Interviewer: What surface does this minibinder cover on its target, a PadR family transcriptional regulator from the Parcubacteria group?

The target sequence is: MEPIERFKNSFQEGNLWIYILSLGREVEVKERDVTRLIFEKFGFLPNNLMVKTVLFRLKNDGYISKEKFAGEKAYKTTPKGIEELKKMKSIVDETMEKIC

The starting binder, of 94 residues, is: SDDDIDYTLDELSDRLEDSAYMNLDMIEKWMSENGMDKEFKAFLDRVEKETGGDAVKQARILIKFMEKHMIKDDDVRKAIKKAKRILKQYLAKQ

The predicted pose of the binder on its target:
């Protein structure tokens, strides 16, 4: 496996929380739509059971809220989740300044 | 008591799913502690393939895995007991 492919695997499915938190920043998101929305917006198709497991973990830890949308399970990213994205962005920005 | 609550089938389905995700989180942590991080993704792929997303089949596979590999942990035994209780309630109402 080439280094760039190892990086893509880690950065994408290896860190699904990034994309799940991003999807729910400003709108409620139906849980059953997450896998499709990740593919449509971010260009990779995650394992559906992994998505469901990460959603459960994020809810349990308070990074997303349990919601209902049109009678279906949904979520929205909490202030704690938004702050976690900001921390990740800061790390990436600082690292890229040093690399490039 | 949880045994005294007359859950609807929809509520039991939700509880069965939540139990499965909690158990998968425990399995992932156990695999990581034993140097099996790569094996967890393969395990998830197998579960999806074998169960076709069926909640009852998922619960049974996860319970069997935890009983075989992780039974010495108190929290694991509690999680197995809870999963079996929810499964029994679901099957009885189905």
């Amino acid at each position: 496996m080439e280094p760039i492919e190892r990086f893509k695997n880690s950065f994408q499915e290896g860190n699904l929380w990034i994309y799940i938190l991003s999807l729910g920043r400003e709108v409620e998101v139906k849980e059953r739509d997450v896998t499709r929305l990740i593919f449509e917006k971010f260009g990779f198709l995650p394992n559906n059971l992994m998505v469901k497991t990460v959603l459960f973990r994020l809810k349990n830890d308070g990074y997303i809220s349990k919601e209902k949308f049109a009678g279906e399970k949904a979520y929205k990213t909490t202030p704690k989740g938004i702050e976690e994205l900001k921390k990740m962005k800061s790390i990436v920005d600082e690292t890229m300044e040093k690399i490039c | 008591s949880d045994d005294d609550i007359d859950y609807t089938l929809d509520e039991l389905s939700d509880r069965l799913e939540d139990s499965a995700y909690m158990n998968l989180d425990m399995i992932e942590k156990w695999m990581s502690e034993n140097g099996m991080d790569k094996e967890f993704k393969a395990f998830l792929d197998r579960v999806e393939k074998e169960t076709g997303g069926d909640a009852v089949k998922q619960a049974r596979i996860l319970i069997k895995f935890m009983e075989k590999h992780m039974i010495k942990d108190d929290d694991v035994r509690k999680a197995i007991k809870k999963a079996k209780r929810i499964l029994k309630q679901y099957l009885a109402k189905q």

Designer: The binder's first two helices cover a mostly helical surface, where target Leu49, Met50 and Phe56 offer nonpolar side chains among the charged Glu13, Lys52, Arg57 and Lys73. All structures and binding effects here are computed by a predictive model, not measured in a laboratory.

Interviewer: How does the first trial go, with binder tyrosine 21 to tryptophan and leucine 24 to threonine?

Designer: Tyr21 rests against target Lys52 and Phe56, and Leu24 against target Leu49. The pair is disfavored by the calculation. No reliable bound arrangement emerges, so there are no contacts to interpret, and neither mutation can be blamed alone. The start remains the incumbent, the best design so far and the basis for the next trial.

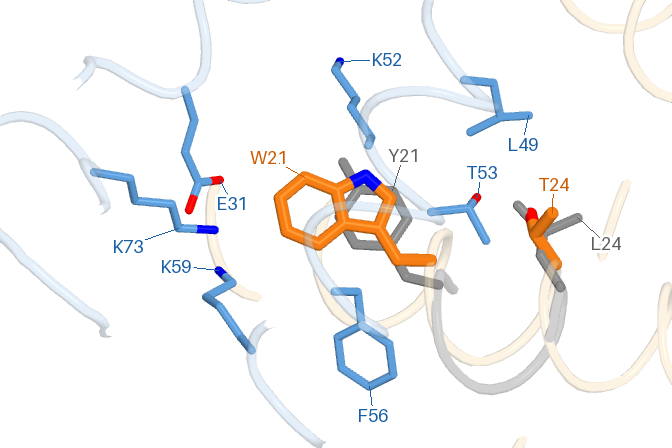
Binder tyrosine 21 to tryptophan and leucine 24 to threonine, old side chains gray and new ones orange, with target residues including Leu49, Lys52 and Phe56 in blue. Each close-up shows one of several predicted models, with close polar atoms joined by dashes; the text counts only contacts that most of the models share.

Interviewer: What about binder aspartate 37 to serine?

Designer: Asp37, in the second helix, has no stable contact with the target. The mutation is predicted to be tolerated, and the incumbent stays. Serine makes no lasting contact either, and a salt bridge from binder Glu17 to target Lys73 disappears without apparent cost.

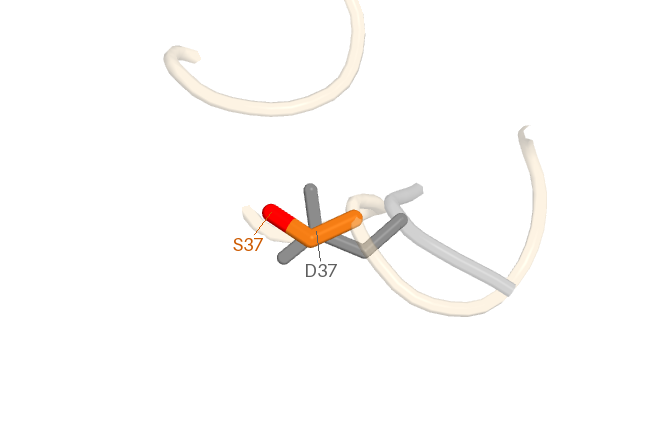
Binder aspartate 37 to serine, with no target residue near enough to draw.

Interviewer: And aspartate 14 to glutamine with glutamate 48 to glutamine?

Designer: Binder Asp14 touches target Lys73 and pairs with its charge, while binder Glu48 touches target Leu49 and hydrogen-bonds to its backbone. The variant ranks level with the incumbent and is set aside. Each glutamine hydrogen-bonds to the same partner, suggesting that neutral polar groups can serve here.

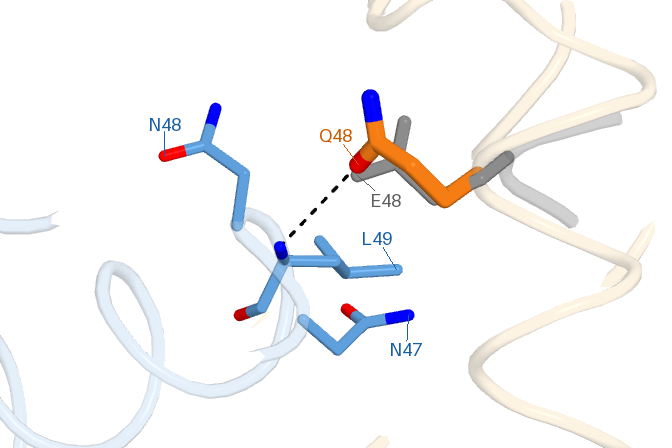
Binder glutamate 48 to glutamine, beside target Asn47, Asn48 and Leu49.

Interviewer: Glutamate 28 to lysine reverses a charge on the binder's first helix. What follows?

Designer: Glu28 forms a salt bridge with target Arg57. Predicted affinity is essentially unchanged, so glutamate stays. The lysine lies against target Met50 instead, where its hydrocarbon stem may compensate for the missing bridge.

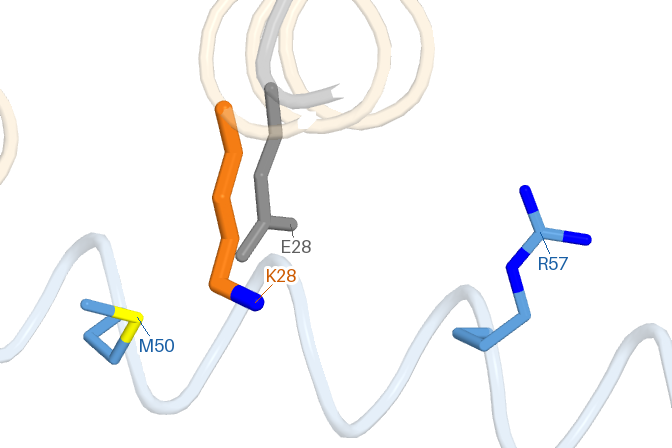
Binder glutamate 28 to lysine, with target Met50 and Arg57.

Interviewer: What comes of binder methionine 22 to leucine plus lysine 72 to aspartate?

Designer: Met22 leans on target Phe56, and Lys72 sits in a loop without a regular target partner. There is neither a predicted gain nor a loss, and neither mutation is kept. Leucine still meets Phe56, apparently an adequate nonpolar substitute, while the loop position stays unengaged.

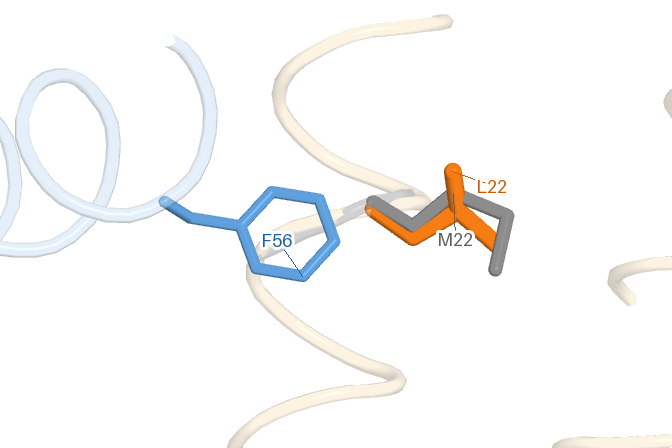
Binder methionine 22 to leucine, next to target Phe56.

Interviewer: How does binder leucine 24 to valine fare?

Designer: Leu24 reaches from the first helix to target Leu49. The predicted gain is large, and this becomes the incumbent. Valine touches both Leu49 and Thr53 on the target. Elsewhere, binder Leu44 gains a backbone hydrogen bond with target Asn47, and target Leu49 exchanges its contacts with binder Leu44 and Val47 for one with binder Gln58. The shorter side chain probably lets the surfaces settle together differently.

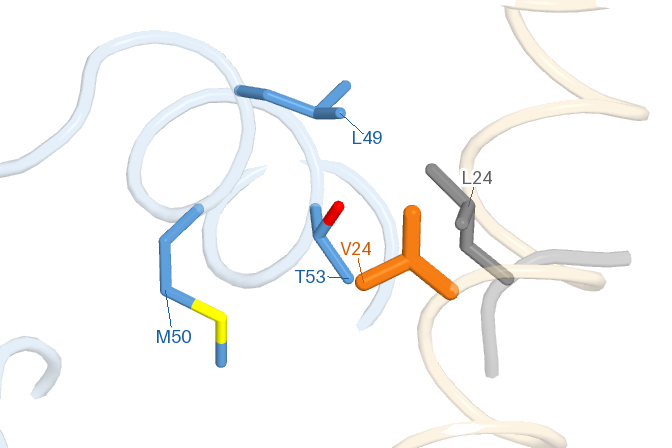
Binder leucine 24 to valine, among target Leu49, Met50 and Thr53.

Interviewer: What of binder glutamate 28 to glutamine, together with isoleucine 71 to glycine?

Designer: Glu28 still pairs with target Arg57, while Ile71, in a loop, has no persistent target contact. The ranking hardly moves, and the incumbent stands. Glutamine hydrogen-bonds to Arg57, glycine finds no partner, and binder Leu44 regains target Leu49. Again, that salt bridge seems dispensable.

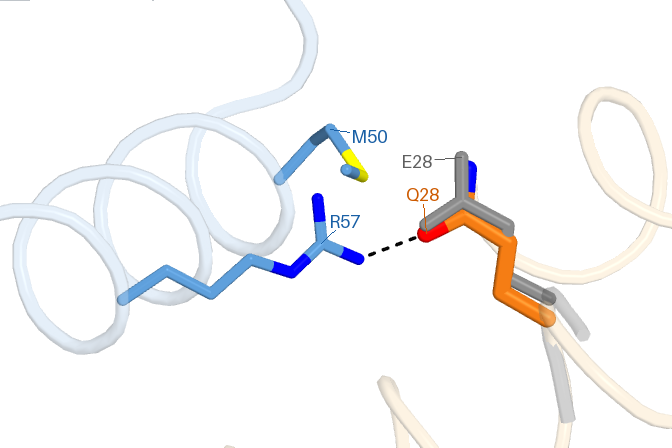
Binder glutamate 28 to glutamine, near target Met50 and Arg57.

Interviewer: What happens with binder tyrosine 21 to aspartate?

Designer: In the incumbent, Tyr21 spans target Leu49, Lys52, Thr53 and Phe56. Predicted affinity decreases sharply. Aspartate retains only Phe56, and neighboring contacts shift: binder Val24 loses target Leu49, and target Lys73 switches its salt bridge from binder Asp14 to Asp18. A small charged group probably cannot replace the ring's broad packing surface.

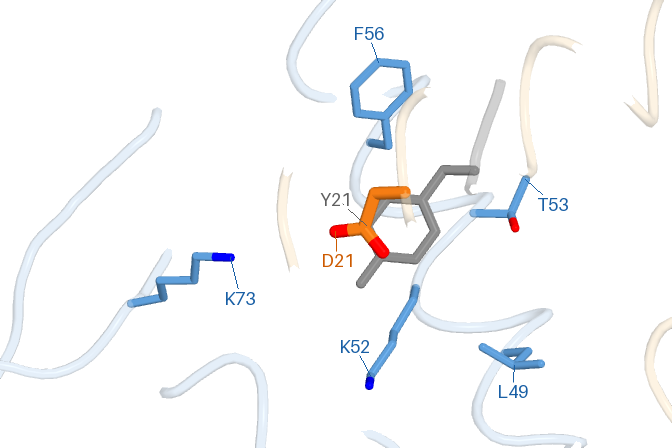
Binder tyrosine 21 to aspartate, with target Leu49, Lys52, Thr53, Phe56 and Lys73.

Interviewer: And aspartate 25 to leucine, one turn along the same binder helix?

Designer: Asp25 makes a salt bridge with target Arg57. The mutation is predicted to be advantageous and is carried forward alongside Val24. Leucine fits against target Thr53 and Arg57. Threonine has a methyl group and arginine a hydrocarbon stem, so covering them may be worth more than a charge pair competing with water.

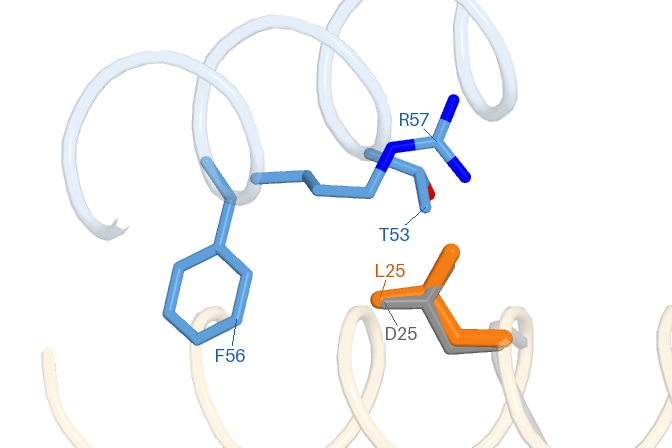
Binder aspartate 25 to leucine, beside target Thr53, Phe56 and Arg57.

Interviewer: On the binder's second helix, what does leucine 44 to histidine do?

Designer: Leu44 touches target Met50 and has that backbone hydrogen bond with target Asn47. Histidine is strongly disfavored by the calculation. It keeps both interactions and adds packing and another hydrogen bond with Asn47, so the contacts don't explain the result. Partly burying a polar ring might be costly.

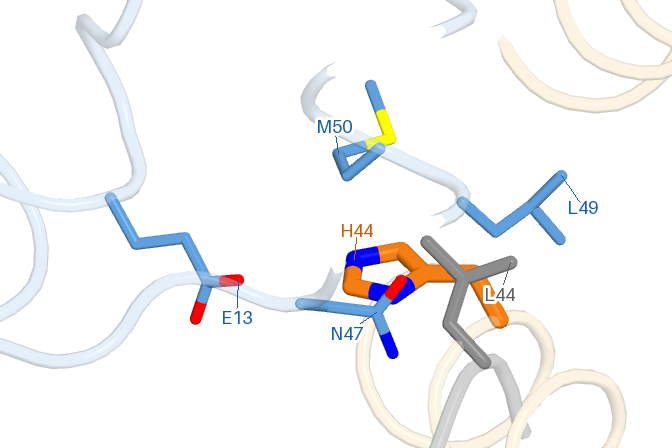
Binder leucine 44 to histidine, with target Glu13, Asn47, Leu49 and Met50.

Interviewer: How about binder lysine 41 to tyrosine?

Designer: Lys41 pairs its charge with target Glu13. The calculation has no real preference, so lysine remains. Tyrosine rests against the same glutamate, perhaps trading the salt bridge for packing of similar value.

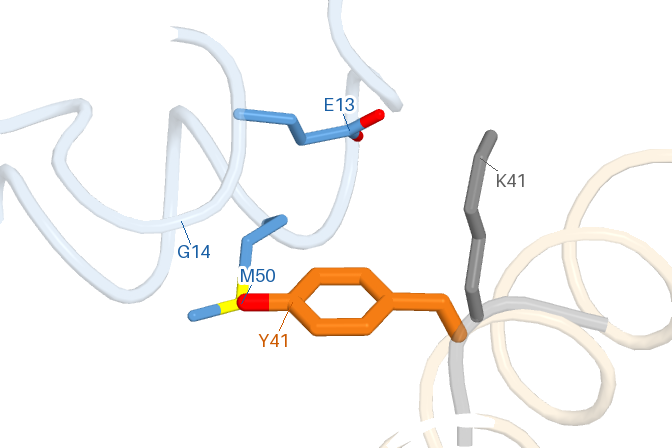
Binder lysine 41 to tyrosine, near target Glu13, Gly14 and Met50.

Interviewer: Where does binder leucine 25 to methionine rank?

Designer: Leu25 covers target Thr53 and Arg57. Methionine ranks about equally, and leucine is retained. The new side chain keeps both contacts and also reaches target Phe56, which suggests that nonpolar character matters more here than exact shape.

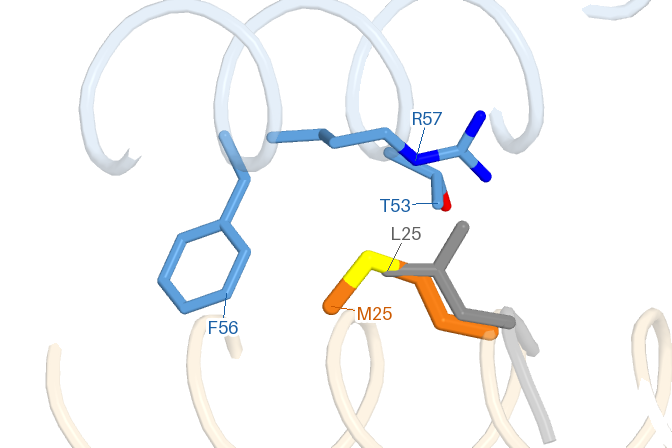
Binder leucine 25 to methionine, alongside target Thr53, Phe56 and Arg57.

Interviewer: What is the result of binder alanine 20 to valine with leucine 44 to valine?

Designer: Ala20, in the first helix, has no consistent target contact, while Leu44 engages target Met50 and Asn47. Predicted affinity increases, and both mutations enter the incumbent. Val20 just grazes target Leu49, and Val44 preserves the leucine's interactions. Binder Leu25 now reaches target Phe56, although binder Asp45 comes near the similarly charged target Glu13. The overall fit may be snugger, but neither valine can be credited separately.

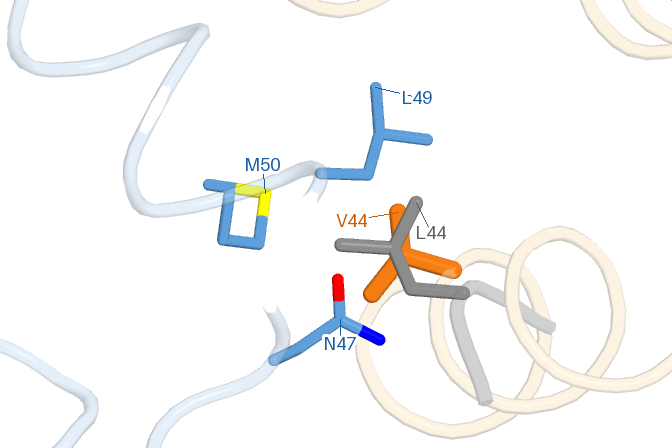
Binder leucine 44 to valine, with target Asn47, Leu49 and Met50.

Interviewer: And binder methionine 22 to isoleucine, paired with lysine 38 to glutamate?

Designer: Met22 contacts target Phe56, and Lys38, in the second helix, has no settled target partner. The pair is predicted to be tolerated, without displacing the incumbent. Isoleucine maintains the Phe56 contact, and glutamate forms a salt bridge with target Arg6, so an added charge pair need not lift the ranking.

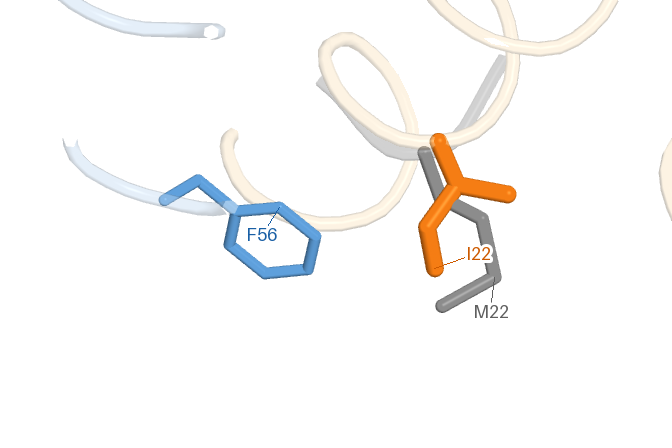
Binder methionine 22 to isoleucine, beside target Phe56.

Interviewer: What does the calculation make of binder tyrosine 21 to glutamate?

Designer: Tyr21 still lies across target Leu49, Lys52, Thr53 and Phe56. This variant ranks lower. Glutamate keeps all of these except Leu49, which picks up a contact with binder Val44. As with aspartate, an acidic side chain seems a poor substitute for the aromatic ring, even with longer reach.

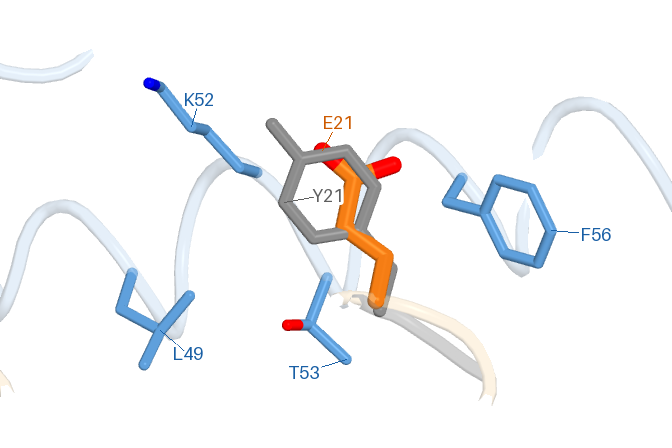
Binder tyrosine 21 to glutamate, among target Leu49, Lys52, Thr53 and Phe56.

Interviewer: How does binder valine 24 to arginine turn out?

Designer: Val24 nestles against target Leu49 and Thr53. The mutation is predicted to be severely damaging. The model can no longer place the binder with confidence, plausibly because a long, charged side chain cannot fit where even leucine ranks well below valine.

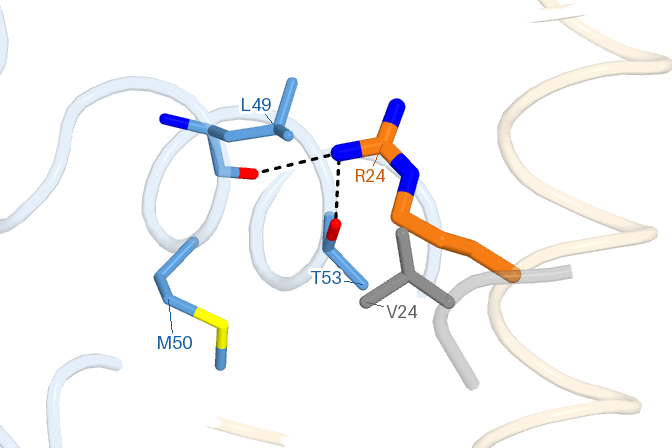
Binder valine 24 to arginine, with target Leu49, Met50 and Thr53.

Interviewer: What about binder phenylalanine 40 to glutamate?

Designer: Phe40, on the second helix, sits against target Met50. The result is a predicted loss. Glutamate holds no stable contact, and binder Val44 loses its backbone hydrogen bond with target Asn47. Binder Val44, Glu48 and Gln58 gain contacts with target Leu49, but these apparently cannot make up for removing the ring from Met50.

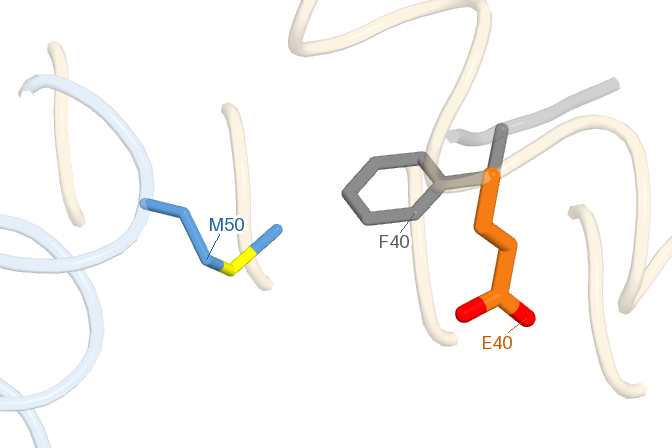
Binder phenylalanine 40 to glutamate, near target Met50.

Interviewer: And binder glutamate 17 to tryptophan with valine 44 to tryptophan?

Designer: Glu17 forms a salt bridge with target Lys73, while Val44 meets target Met50 and has the backbone hydrogen bond with target Asn47. The design ranks far lower than the incumbent. Trp17 only brushes target Lys52, Trp44 lies against target Leu49 and Met50, and both polar links are gone. Their loss or the added bulk may be responsible, though the two mutations cannot be separated.

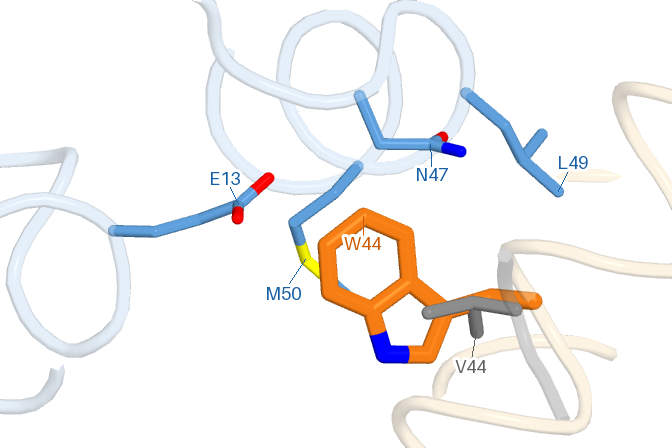
Binder valine 44 to tryptophan, with target Glu13, Asn47, Leu49 and Met50.

Interviewer: Which design ranks highest overall?

Designer: The one carrying alanine 20 to valine, leucine 24 to valine, aspartate 25 to leucine and leucine 44 to valine. It ranks far higher than the start, and its interface is predicted with confidence.

Its sequence is: SDDDIDYTLDELSDRLEDSVYMNVLMIEKWMSENGMDKEFKAFVDRVEKETGGDAVKQARILIKFMEKHMIKDDDVRKAIKKAKRILKQYLAKQ

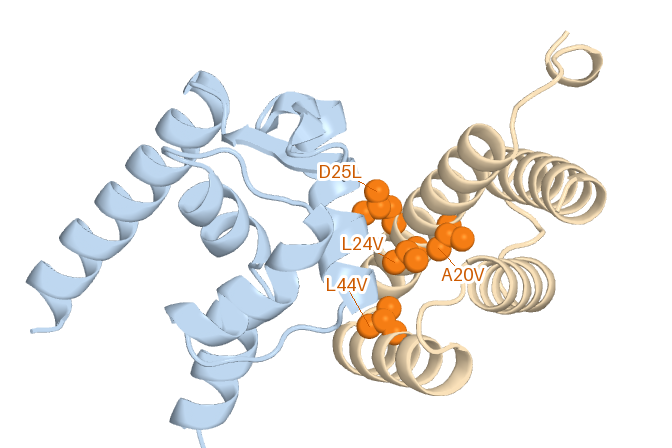
The whole final complex, with the target pale blue, the binder pale orange and side chains that differ from the start as orange spheres.

Interviewer: So what does this target want from a binder?

Designer: The predictions favor closely fitted nonpolar packing over target Leu49, Met50, Thr53 and Phe56. On the binder's first helix, that means tyrosine at 21, a compact valine at 24, and leucine or methionine at 25, with several nonpolar options at 22. On its second helix, they favor Phe40 against target Met50 and a modest aliphatic residue at 44, with Val44 ranking best in company with Val20.

The surrounding polar contacts look more flexible, since binder positions 14, 28, 41 and 48 accept substitutes with little predicted change. What to avoid, on these calculations, is an acid in place of the binder's rings at 21 or 40, a long or charged side chain at 24, and histidine, or possibly any bulky ring, at 44.